# Substitutions in a minibinder against a bacterial dehydratase/isomerase

The target is the bifunctional 3-hydroxydecanoyl-ACP dehydratase/trans-2-decenoyl-ACP isomerase of Gammaproteobacteria.

Target sequence: MKTLDVIEDMPVQALLDHFSAQGIEIKLPVDELGIIQHIRHLDVNGGKNGKGEVVTEMAIDENAWFFRCHFPGDPIMPGCLGIEGMWQSIGAILAAKGHHGKLRALGIGEVKFFGEVRPNAKTVSFKISIDRSLKNKQMVIAVASGSVEVDGEEIYRAEKLKVGVLFD

Starting binder sequence: MTKEEKEEVIDEILSYVKDAFSEEELKKIKKALKEELDDESIELLLELVQDYKDDEDAMEFIEKMLYGYLNN

Computed backbone of the complex, before any changes:
């Protein structure tokens, strides 16, 4: 059992546990850098190109570590954590597609920031569509389009997000 | 792509990394790219090398990926 083709409403930890029960360790960031918490929708054949789509979420905690330091007196989530959430979401769909191993963020072509996440927000969602991929015996590289929403309003848009998986 | 066009694209890809591999290694990589990758994957690889061509560290990552075709 190496893939999960469709997911509706699953905690990210449940995805990890599913593969761990099969002896497969999916290596997503944890603790403070575990940005994605919940998978609202994932379909390995979905998206505009039929190569995969995923929607993940993070609940906002007004006491999150980044609000204290970024910035004192003007708390907002750093935009780079939105990019990290998009990269982690690509990692999740690559794992669901059966690509298992070490995750590497490889780049981003363009990102536009036109909104912010403040402490009174409730949820941030990360939406990914896989555009292209390339693989050999040792790795896969995926290129994706993405967006970030806070409480249903789009705040970031990204093109050519690149993530690799180095197979175990 | 035609077979001829695919081979031309592969030759262009390898021109960006020719100093990283021996002639024998390039022959093996070329054979593997022709046999293992579909047209979409070849086009993505060309895009990656063109995007990274002026960044030595980024090109090292591409070279590592290509080196994977030399290991069985």
């Amino acid at each position: 059992m190496k893939t999960l083709d469709v997911i509706e409403d699953m905690p990210v930890q449940a995805l990890l546990d599913h593969f761990s029960a099969q002896g497969i360790e999916i290596k997503l960031p944890v603790d403070e850098l575990g940005i994605i918490q919940h998978i609202r929708h994932l379909d390995v054949n979905g998206g505009k190109n039929g190569k995969g789509e995923v929607v993940t979420e993070m609940a906002i905690d007004e006491n999150a570590w980044f609000f204290r330091c970024h910035f004192p007196g003007d708390p907002i989530m750093p935009g780079c954590l939105g990019i990290e959430g998009m990269w982690q979401s690509i990692g999740a769909i690559l794992a669901a597609k059966g690509h298992h191993g070490k995750l590497r963020a490889l780049g981003i072509g363009e990102v536009k920031f036109f909104g912010e996440v403040r402490p009174n927000a409730k949820t941030v969602s990360f939406k990914i569509s896989i555009d292209r991929s390339l693989k050999n015996k040792q790795m896969v590289i995926a290129v994706a389009s993405g967006s970030v929403e806070v409480d249903g309003e789009e705040i970031y848009r990204a093109e050519k997000l690149k993530v690799g998986v180095l197979f175990d | 792509m035609t077979k001829e066009e695919k081979e031309e694209v592969i030759d262009e890809i390898l021109s960006y990394v020719k100093d990283a591999f021996s002639e024998e290694e390039l022959k093996k990589i070329k054979k593997a790219l022709k046999e293992e990758l579909d047209d979409e994957s070849i086009e993505l690889l060309l895009e990656l090398v063109q995007d990274y061509k002026d960044d030595e560290d980024a090109m090292e990552f591409i070279e590592k990926m290509l080196y994977g075709y030399l290991n069985n």

All structures and outcomes here are computed, with each mutant judged by a predicted interface score and not by an assay.

## p.Leu44Tyr/p.Leu45Gln/p.Tyr69Met

Q: The starting binder is the first template. Its Leu44 lies against target Arg132, Ser133, Leu134 and Val143, Leu45 against target Leu134, and Tyr69 against target Asn136. How does this mutant compare?

A: It is inferior by the score, and no reliable pose emerges. A bulky ring and a polar amide may fit poorly where two helix 3 leucines cover hydrophobic target side chains.

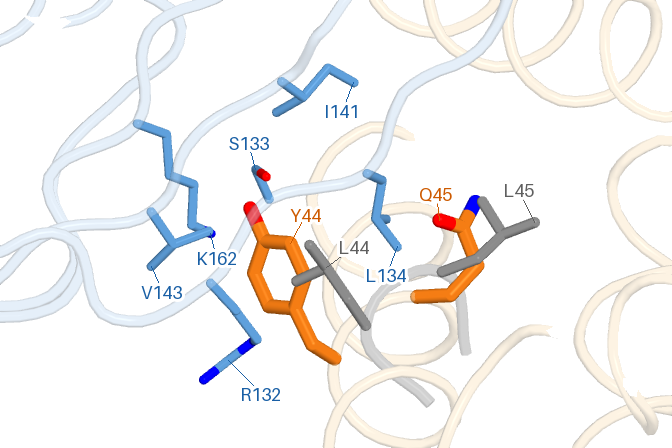
Binder p.Leu44Tyr/p.Leu45Gln near target Arg132, Leu134 and Val143, with old side chains gray, new ones orange and target residues blue. In every panel, a dashed line is a polar contact in that particular model; the discussion ignores those that don't recur across predictions.

## p.Glu43Arg/p.Glu47Ser

Q: On binder helix 3, Glu43 grazes target Arg132, while Glu47 forms salt bridges with target Arg132 and Lys160. What follows from replacing both?

A: By the score, the mutant is inferior. Its placement is uncertain, plausibly because it removes two acids and adds a positive charge opposite basic target residues.

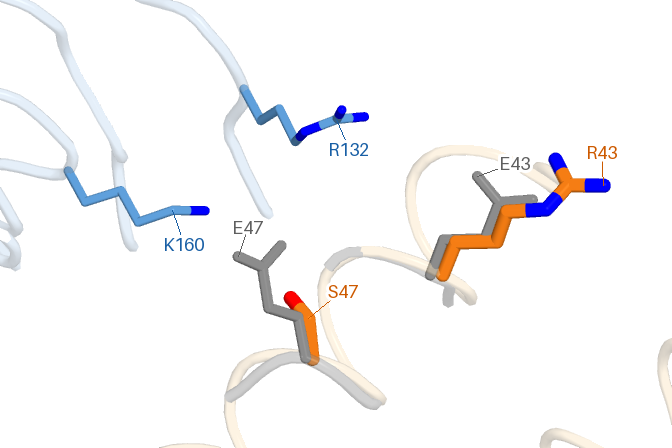
Binder p.Glu43Arg/p.Glu47Ser beside target Arg132 and Lys160.

## p.Leu44Ile/p.Phe61Tyr

Q: Binder Leu44 covers the target strand around Ser133, and Phe61, on helix 4, meets target Leu106. How do close chemical relatives fare?

A: They prove inferior by the score, with no dependable pose. Isoleucine branches nearer the backbone and tyrosine adds a hydroxyl, and either could disturb close packing.

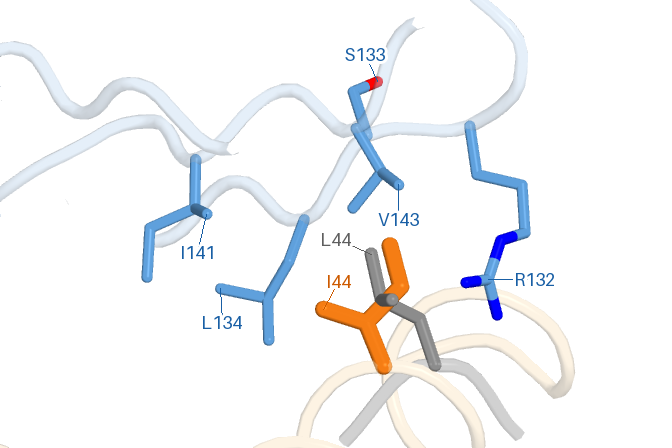
Binder p.Leu44Ile among target Arg132, Ser133, Leu134 and Val143.

## p.Leu37Phe/p.Tyr52His/p.Asn72Asp

Q: In the binder's loops, Leu37 brushes target Leu134 and Lys135, and Asn72 brushes target Lys137. Binder Tyr52 hydrogen-bonds to the backbone of target Leu106. What changes?

A: The mutant is about level by the score, so the template stays. Binder His52 keeps the hydrogen bond, Phe37 rests on target Leu134, and Asp72 has no lasting contact. Binder Asp51 gains a salt bridge with target Lys162, without evident net benefit.

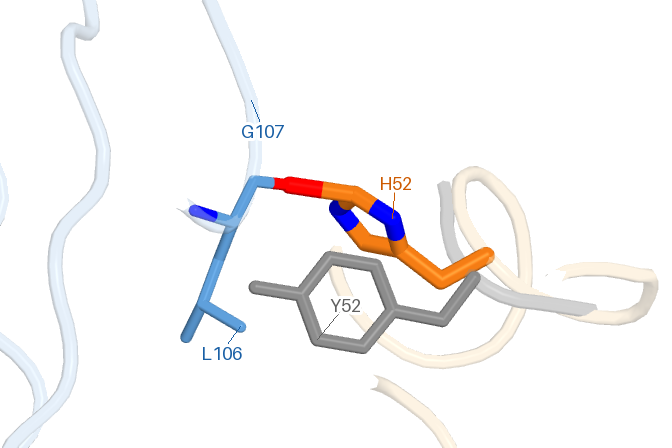
Binder p.Tyr52His by target Leu106 and Gly107, with the old binder laid onto the new pose.

## p.Leu44Ile/p.Glu47Tyr

Q: Binder Leu44 reaches target Leu134 and Val143, and Glu47 pairs with target Arg132 and Lys160. What happens when both change?

A: The result is inferior by the score and cannot be placed with confidence. Tyrosine lacks the charge for those salt bridges, although the isoleucine may also contribute.

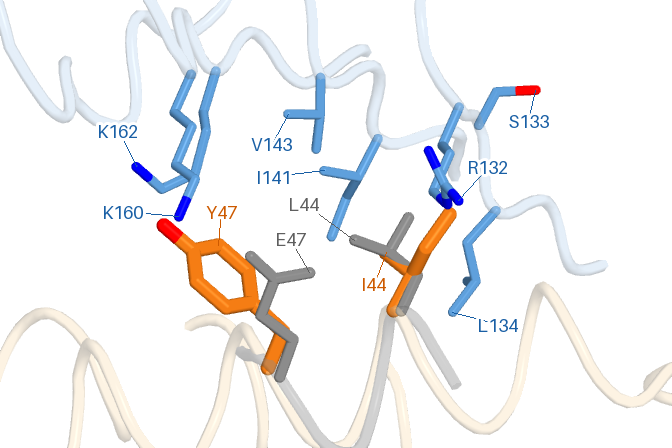
Binder p.Leu44Ile/p.Glu47Tyr facing target Arg132, Leu134, Val143 and Lys160.

## p.Ser41Glu/p.Asp51Glu

Q: Along binder helix 3, Ser41 touches target Leu134 and Asp51 only just reaches target Lys162. What do two glutamates do?

A: This mutant is far superior by the score and becomes the template. Binder Glu41 still lies on target Leu134, and Glu51 forms a salt bridge with target Lys162. Longer acidic side chains probably suit this basic surface, though their contributions cannot be separated. The gain comes despite three lost pairings: binder Glu40 with target Lys51, binder Leu44 with target Leu134, and binder Glu47 with target Lys160.

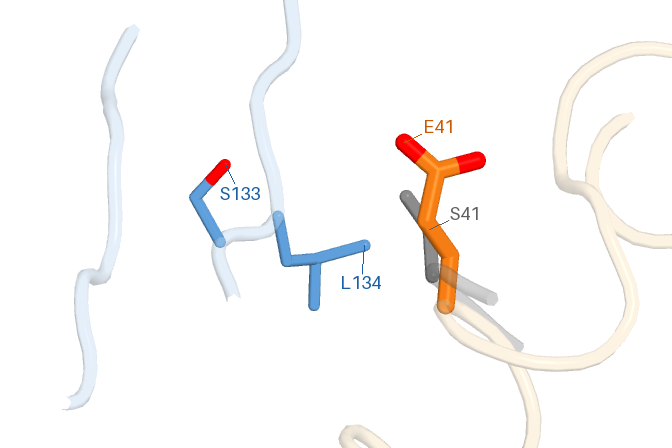
Binder p.Ser41Glu next to target Ser133 and Leu134.

## p.Glu40Ala/p.Leu44Val/p.Phe61Tyr

Q: Binder Glu40 skims target Lys51, Asp131 and Arg132, and Leu44 sits on target Arg132, Ser133 and Val143. Binder Phe61 now nestles among target Arg104, Leu106, Met139, Ile141, Gly164 and Leu166. Where does this mutant stand?

A: It is far inferior by the score, and the pose is unreliable. Valine may underfill one site while the tyrosine hydroxyl intrudes on another, mostly nonpolar one.

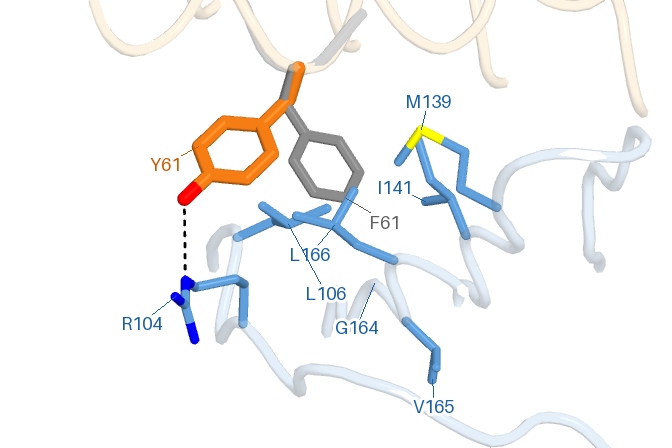
Binder p.Phe61Tyr among target Arg104, Leu106, Met139, Ile141 and Leu166.

## p.Ser22Thr/p.Tyr52Phe/p.Asn72Gln

Q: Binder Tyr52 hydrogen-bonds to the target Leu106 backbone and leans on target Lys162. In the binder's loops, Ser22 has no regular partner and Asn72 grazes target Lys137. What is the effect?

A: The score rates the mutant superior, making it the template. Binder Phe52 trades the hydrogen bond for packing on target Leu106 and still touches target Lys162, against which binder Glu51 now packs in place of Leu48. Binder Thr22 and Gln72 make no stable contact, so the ring's nonpolar fit is a likely but unproven explanation.

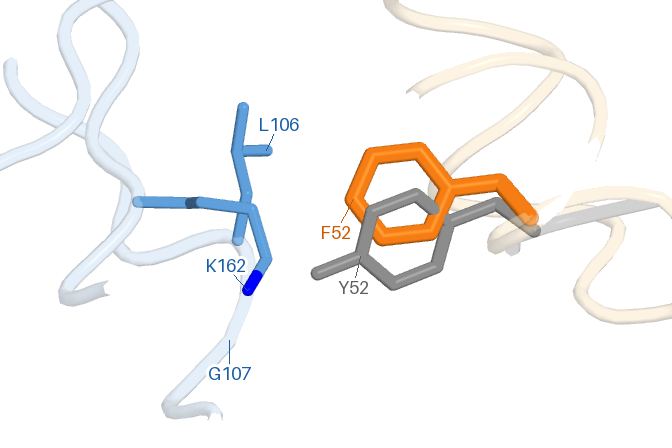
Binder p.Tyr52Phe near target Leu106, Gly107 and Lys162.

## p.Glu47Lys/p.Phe61Tyr/p.Asn71Val

Q: Binder Glu47 pairs with target Arg132, Phe61 fills the patch around target Leu106 and Ile141, and Asn71 has no consistent contact. How does the mutant score?

A: It comes out far inferior by the score. Binder Lys47 brings a like charge close to target Arg132, Tyr61 loses target Met139, Ile141 and Gly164, and Val71 merely brushes target Gln138. Repulsion and poorer packing probably combine.

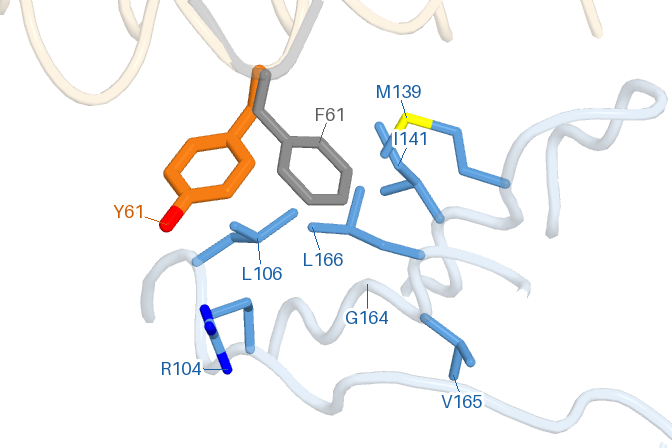
Binder p.Phe61Tyr with target Leu106, Met139, Ile141 and Gly164.

## p.Glu41Asn/p.Leu44Ile/p.Glu51Asp

Q: Binder Glu41 touches target Leu134, Leu44 spans target Arg132, Ser133 and Val143, and Glu51 pairs with target Lys162. What comes of changing all three?

A: The mutant is inferior by the score. Binder Asn41 keeps its contact, but Ile44 retains only target Arg132. Binder Asp51 still packs against target Lys162 while shifting its salt bridge to target Lys160, and binder Tyr69 leaves target Asn136. Thinner packing at position 44 may be part of the cost.

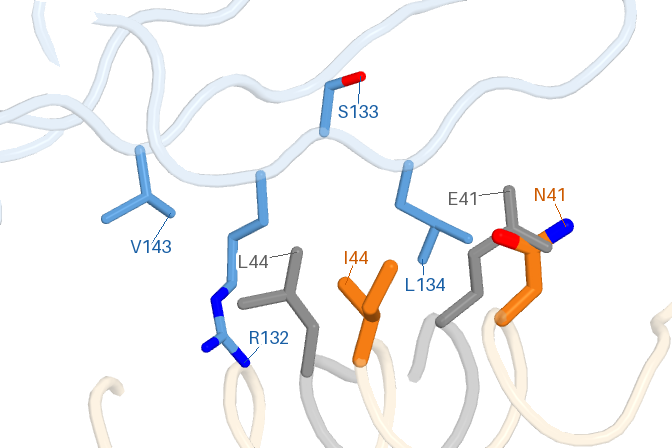
Binder p.Glu41Asn/p.Leu44Ile along target Arg132, Ser133, Leu134 and Val143.

## p.Glu47Lys/p.Phe61Tyr

Q: Binder Glu47 bridges to target Arg132, and Phe61 occupies the target Leu106 patch. How do these substitutions fare with binder Asn71 left alone?

A: Again the mutant is far inferior by the score. Binder Lys47 faces the positive target Arg132, and Tyr61 holds only target Arg104 and Leu106. The pair therefore causes a large drop without p.Asn71Val, though each one's share is unknown.

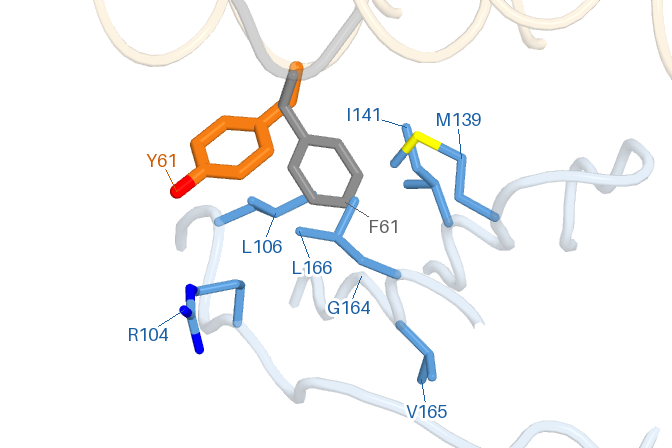
Binder p.Phe61Tyr beside target Arg104, Leu106, Met139 and Ile141.

## p.Leu45Ile/p.Phe61Leu/p.Tyr69His

Q: Binder Leu45 contacts target Leu134, Phe61 spreads from target Leu106 to Met139 and Ile141, and Tyr69 rests on target Asn136. What does this combination give?

A: It gives a mutant far inferior by the score. Binder Ile45 keeps its partner, but Leu61 reaches only target Arg104, Leu106 and Leu166, and His69 scarcely touches target Asn136. On target Leu134, binder Leu44 gains contact as Leu37 loses it. Hydrophobicity alone seems insufficient at position 61, where the flat ring covers more surface.

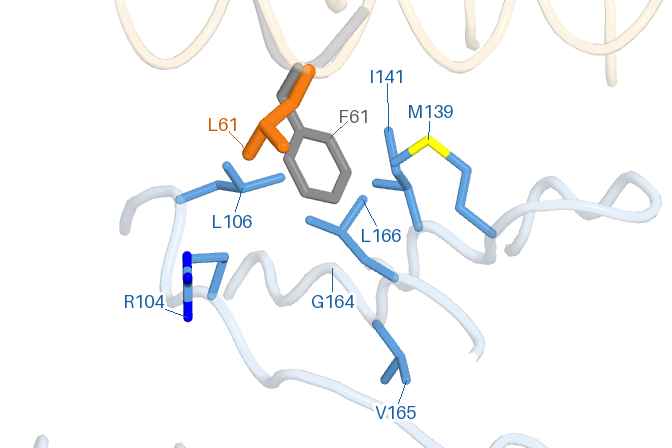
Binder p.Phe61Leu among target Arg104, Leu106, Met139, Ile141 and Leu166.

## p.Leu44Asn/p.Glu47Asp

Q: Binder Leu44 lies over target Arg132, Ser133 and Val143, and Glu47 forms a salt bridge with that arginine. How do asparagine and aspartate compare?

A: By the score they are far inferior, and no trustworthy pose results. Asparagine is probably too polar for the leucine's site, and aspartate may fall short of the arginine.

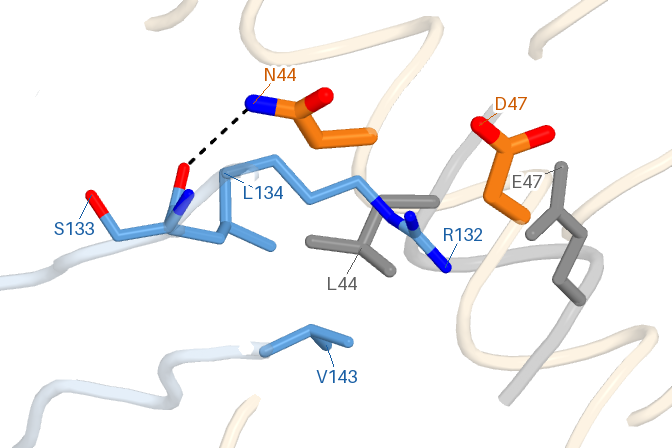
Binder p.Leu44Asn/p.Glu47Asp opposite target Arg132, Ser133 and Val143.

## p.Leu45Ile/p.Glu51Asp/p.Met65His

Q: Binder Leu45 meets target Leu134, and Glu51 pairs with target Lys162. On binder helix 4, Met65 contacts target Leu134, Met139, Val140 and Ile141, and its backbone hydrogen-bonds to target Asn136. What is the outcome?

A: The score marks this mutant as far inferior. Binder Ile45 keeps its contact, and Asp51 keeps the salt bridge but not the packing. Binder His65 retains most partners and adds a hydrogen bond to target Asn136, which binder Tyr69 no longer touches. The contacts do not readily explain so large a drop, but burying a polar ring among hydrophobic side chains could be costly.

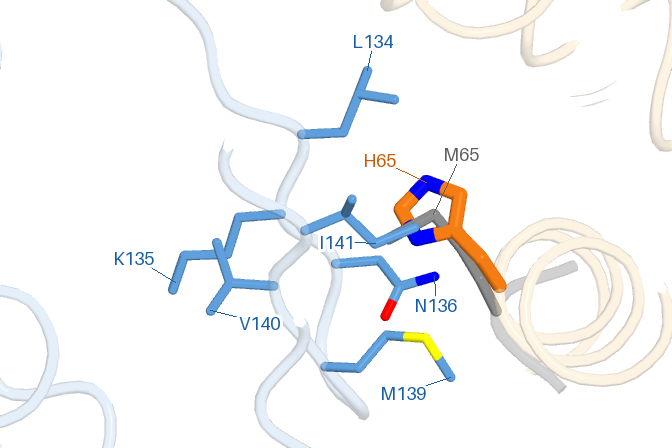
Binder p.Met65His among target Leu134, Asn136, Met139 and Ile141.

## p.Leu37Ala/p.Glu40Arg/p.Leu44Met

Q: Binder Leu37 rests on target Leu134, Glu40 skims target Lys51 and Arg132, and Leu44 covers target Arg132, Ser133 and Val143. How does this mutant do?

A: It is far inferior by the score, with an uncertain pose. Arginine may be repelled by its basic neighbours, alanine offers little packing, and flexible methionine may not reproduce leucine's fit.

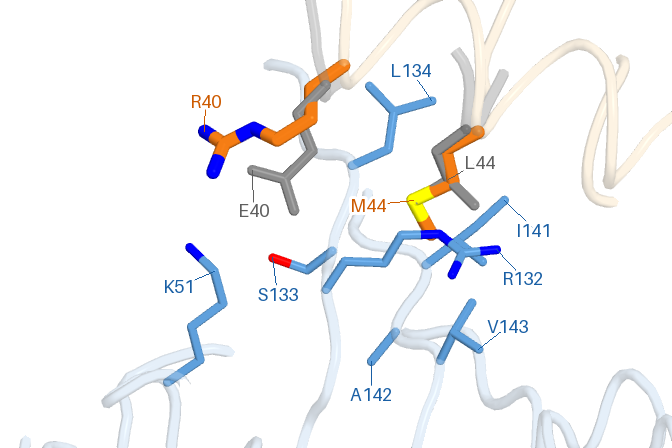
Binder p.Glu40Arg/p.Leu44Met near target Lys51, Arg132, Leu134 and Val143.

## p.Glu40Asp/p.Asp57Pro/p.Leu66Ile

Q: Binder Glu40 lies at the fringe of target Lys51 and Arg132, while Asp57 and Leu66, on helix 4, have no regular target partner. What do the substitutions bring?

A: The mutant is superior by the score and takes over as the template. Binder Asp40 forms a salt bridge with target Arg132, and Tyr69 gains a hydrogen bond to the target Lys135 backbone. The shorter acid seems better placed here, though binder Pro57 and Ile66, still without steady contacts, could act through the fold.

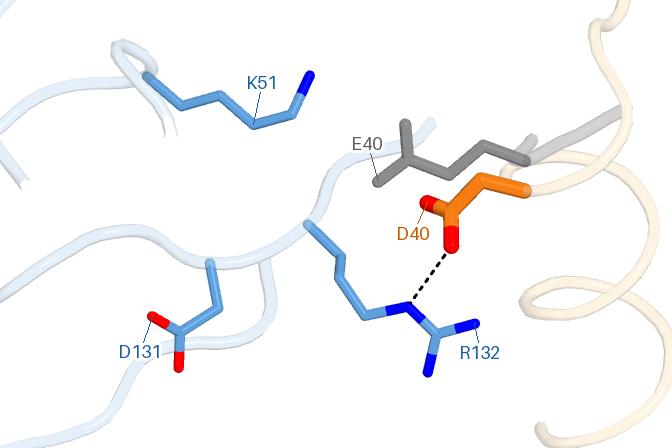
Binder p.Glu40Asp by target Lys51, Asp131 and Arg132.

## p.Glu25Gln/p.Ala58Val/p.Met65Leu

Q: Binder Glu25, on helix 2, and Ala58, on helix 4, make no lasting target contact. Binder Met65 sits among target Leu134, Met139, Val140 and Ile141. How does the mutant rank?

A: Superior by the score, it becomes the template. Binder Leu65 loses target Val140 but keeps the other partners and the backbone hydrogen bond to target Asn136. Binder Val58 grazes target Leu106, and Gln25 stays off the interface. Leucine may fit this hydrophobic site more snugly, though the contacts show no clear cause.

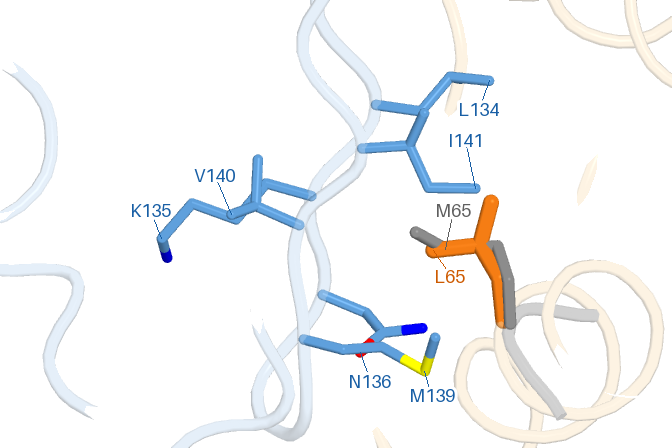
Binder p.Met65Leu among target Leu134, Asn136, Met139 and Ile141.

## p.Glu47Asp/p.Leu48Ala/p.Lys64Glu

Q: Binder Glu47 pairs with target Arg132, Leu48 covers target Ile141, and Lys64 lies along target Met139. What happens when these change?

A: The mutant is far inferior by the score. Binder Glu64 still touches target Met139, but Asp47 has no steady partner and Ala48 only brushes target Leu134. Binder Asp40 also loses its salt bridge, and Glu51 its packing on target Lys162. The shortened helix 3 side chains probably lack the necessary reach.

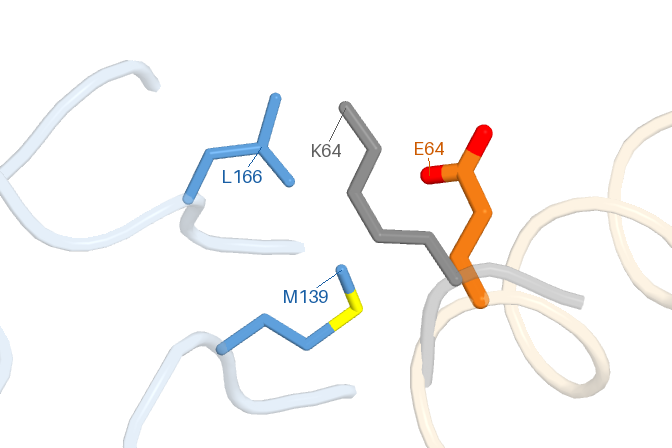
Binder p.Lys64Glu beside target Met139 and Leu166.

## p.Glu43Asp/p.Leu44Ala/p.Tyr69Phe

Q: Binder Glu43 grazes target Arg132, and Leu44 contacts target Arg132, Ser133, Leu134 and Val143. Binder Tyr69 packs against target Lys135 and Asn136, hydrogen-bonding to the lysine's backbone. What is the result?

A: It is far inferior by the score. Binder Asp43 has no stable contact, Ala44 scarcely reaches target Ser133, and Phe69 keeps only target Asn136. Binder Glu51 swings toward target Arg132 and Lys160, Asp40 loses its salt bridge, and Leu48 leaves target Ile141. This suggests that helix 3 shifts without its leucine.

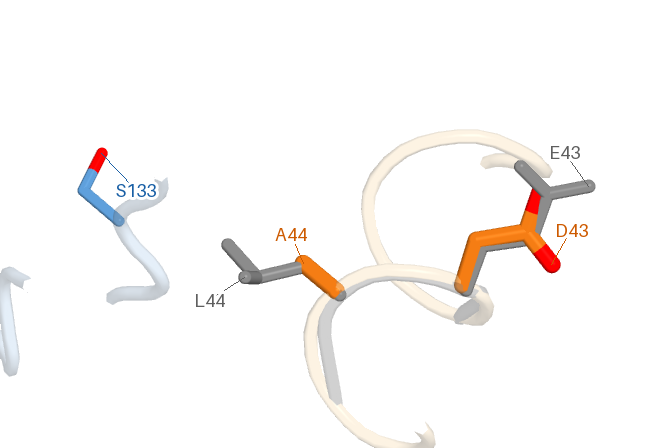
Binder p.Glu43Asp/p.Leu44Ala near target Ser133, with the old binder laid onto the new pose.

## The final template

The best design is the p.Glu25Gln/p.Ala58Val/p.Met65Leu mutant, which also carries p.Ser41Glu/p.Asp51Glu, p.Ser22Thr/p.Tyr52Phe/p.Asn72Gln and p.Glu40Asp/p.Asp57Pro/p.Leu66Ile. It is far superior to the start by the score, and its interface is predicted with confidence.

Final binder sequence: MTKEEKEEVIDEILSYVKDAFTEEQLKKIKKALKEELDDDEIELLLELVQEFKDDEPVMEFIEKLIYGYLNQ

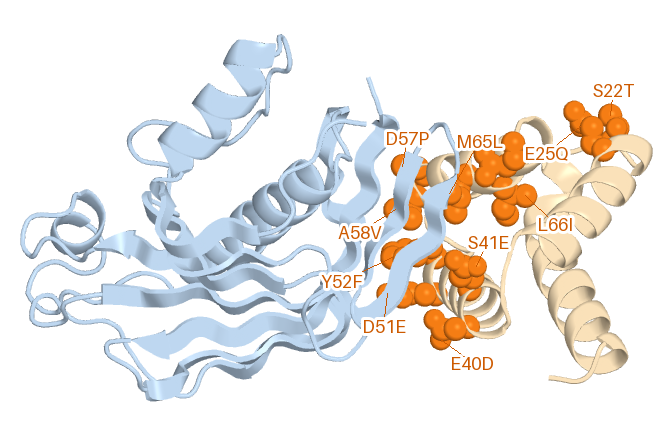
The whole final complex, with the target pale blue, the binder pale orange and side chains that differ from the start as orange spheres.

## What this target wants from a binder

The predictions favor nonpolar packing by binder helices 3 and 4 against the target's strands. Binder Leu37, Leu44, Leu45, Leu48 and Leu65 together cover target Leu134, Met139, Ile141 and Val143, while Phe52 and Phe61 meet target Leu106. At the edge, binder Tyr69 and Gln72 hydrogen-bond to the backbone of target Lys135 and Lys137, respectively.

They also favor acids of suitable length along helix 3: binder Asp40 and Glu47 for target Arg132, and Glu51 for target Lys162, with Glu41 lying over target Leu134.

The predictions disfavor positive charge near target Arg132, shorter side chains at binder positions 47, 48 and 51, histidine at 65, and every replacement tried for binder Leu44, Phe61 or Tyr69. Because substitutions always come in groups, these preferences for single positions remain inferences.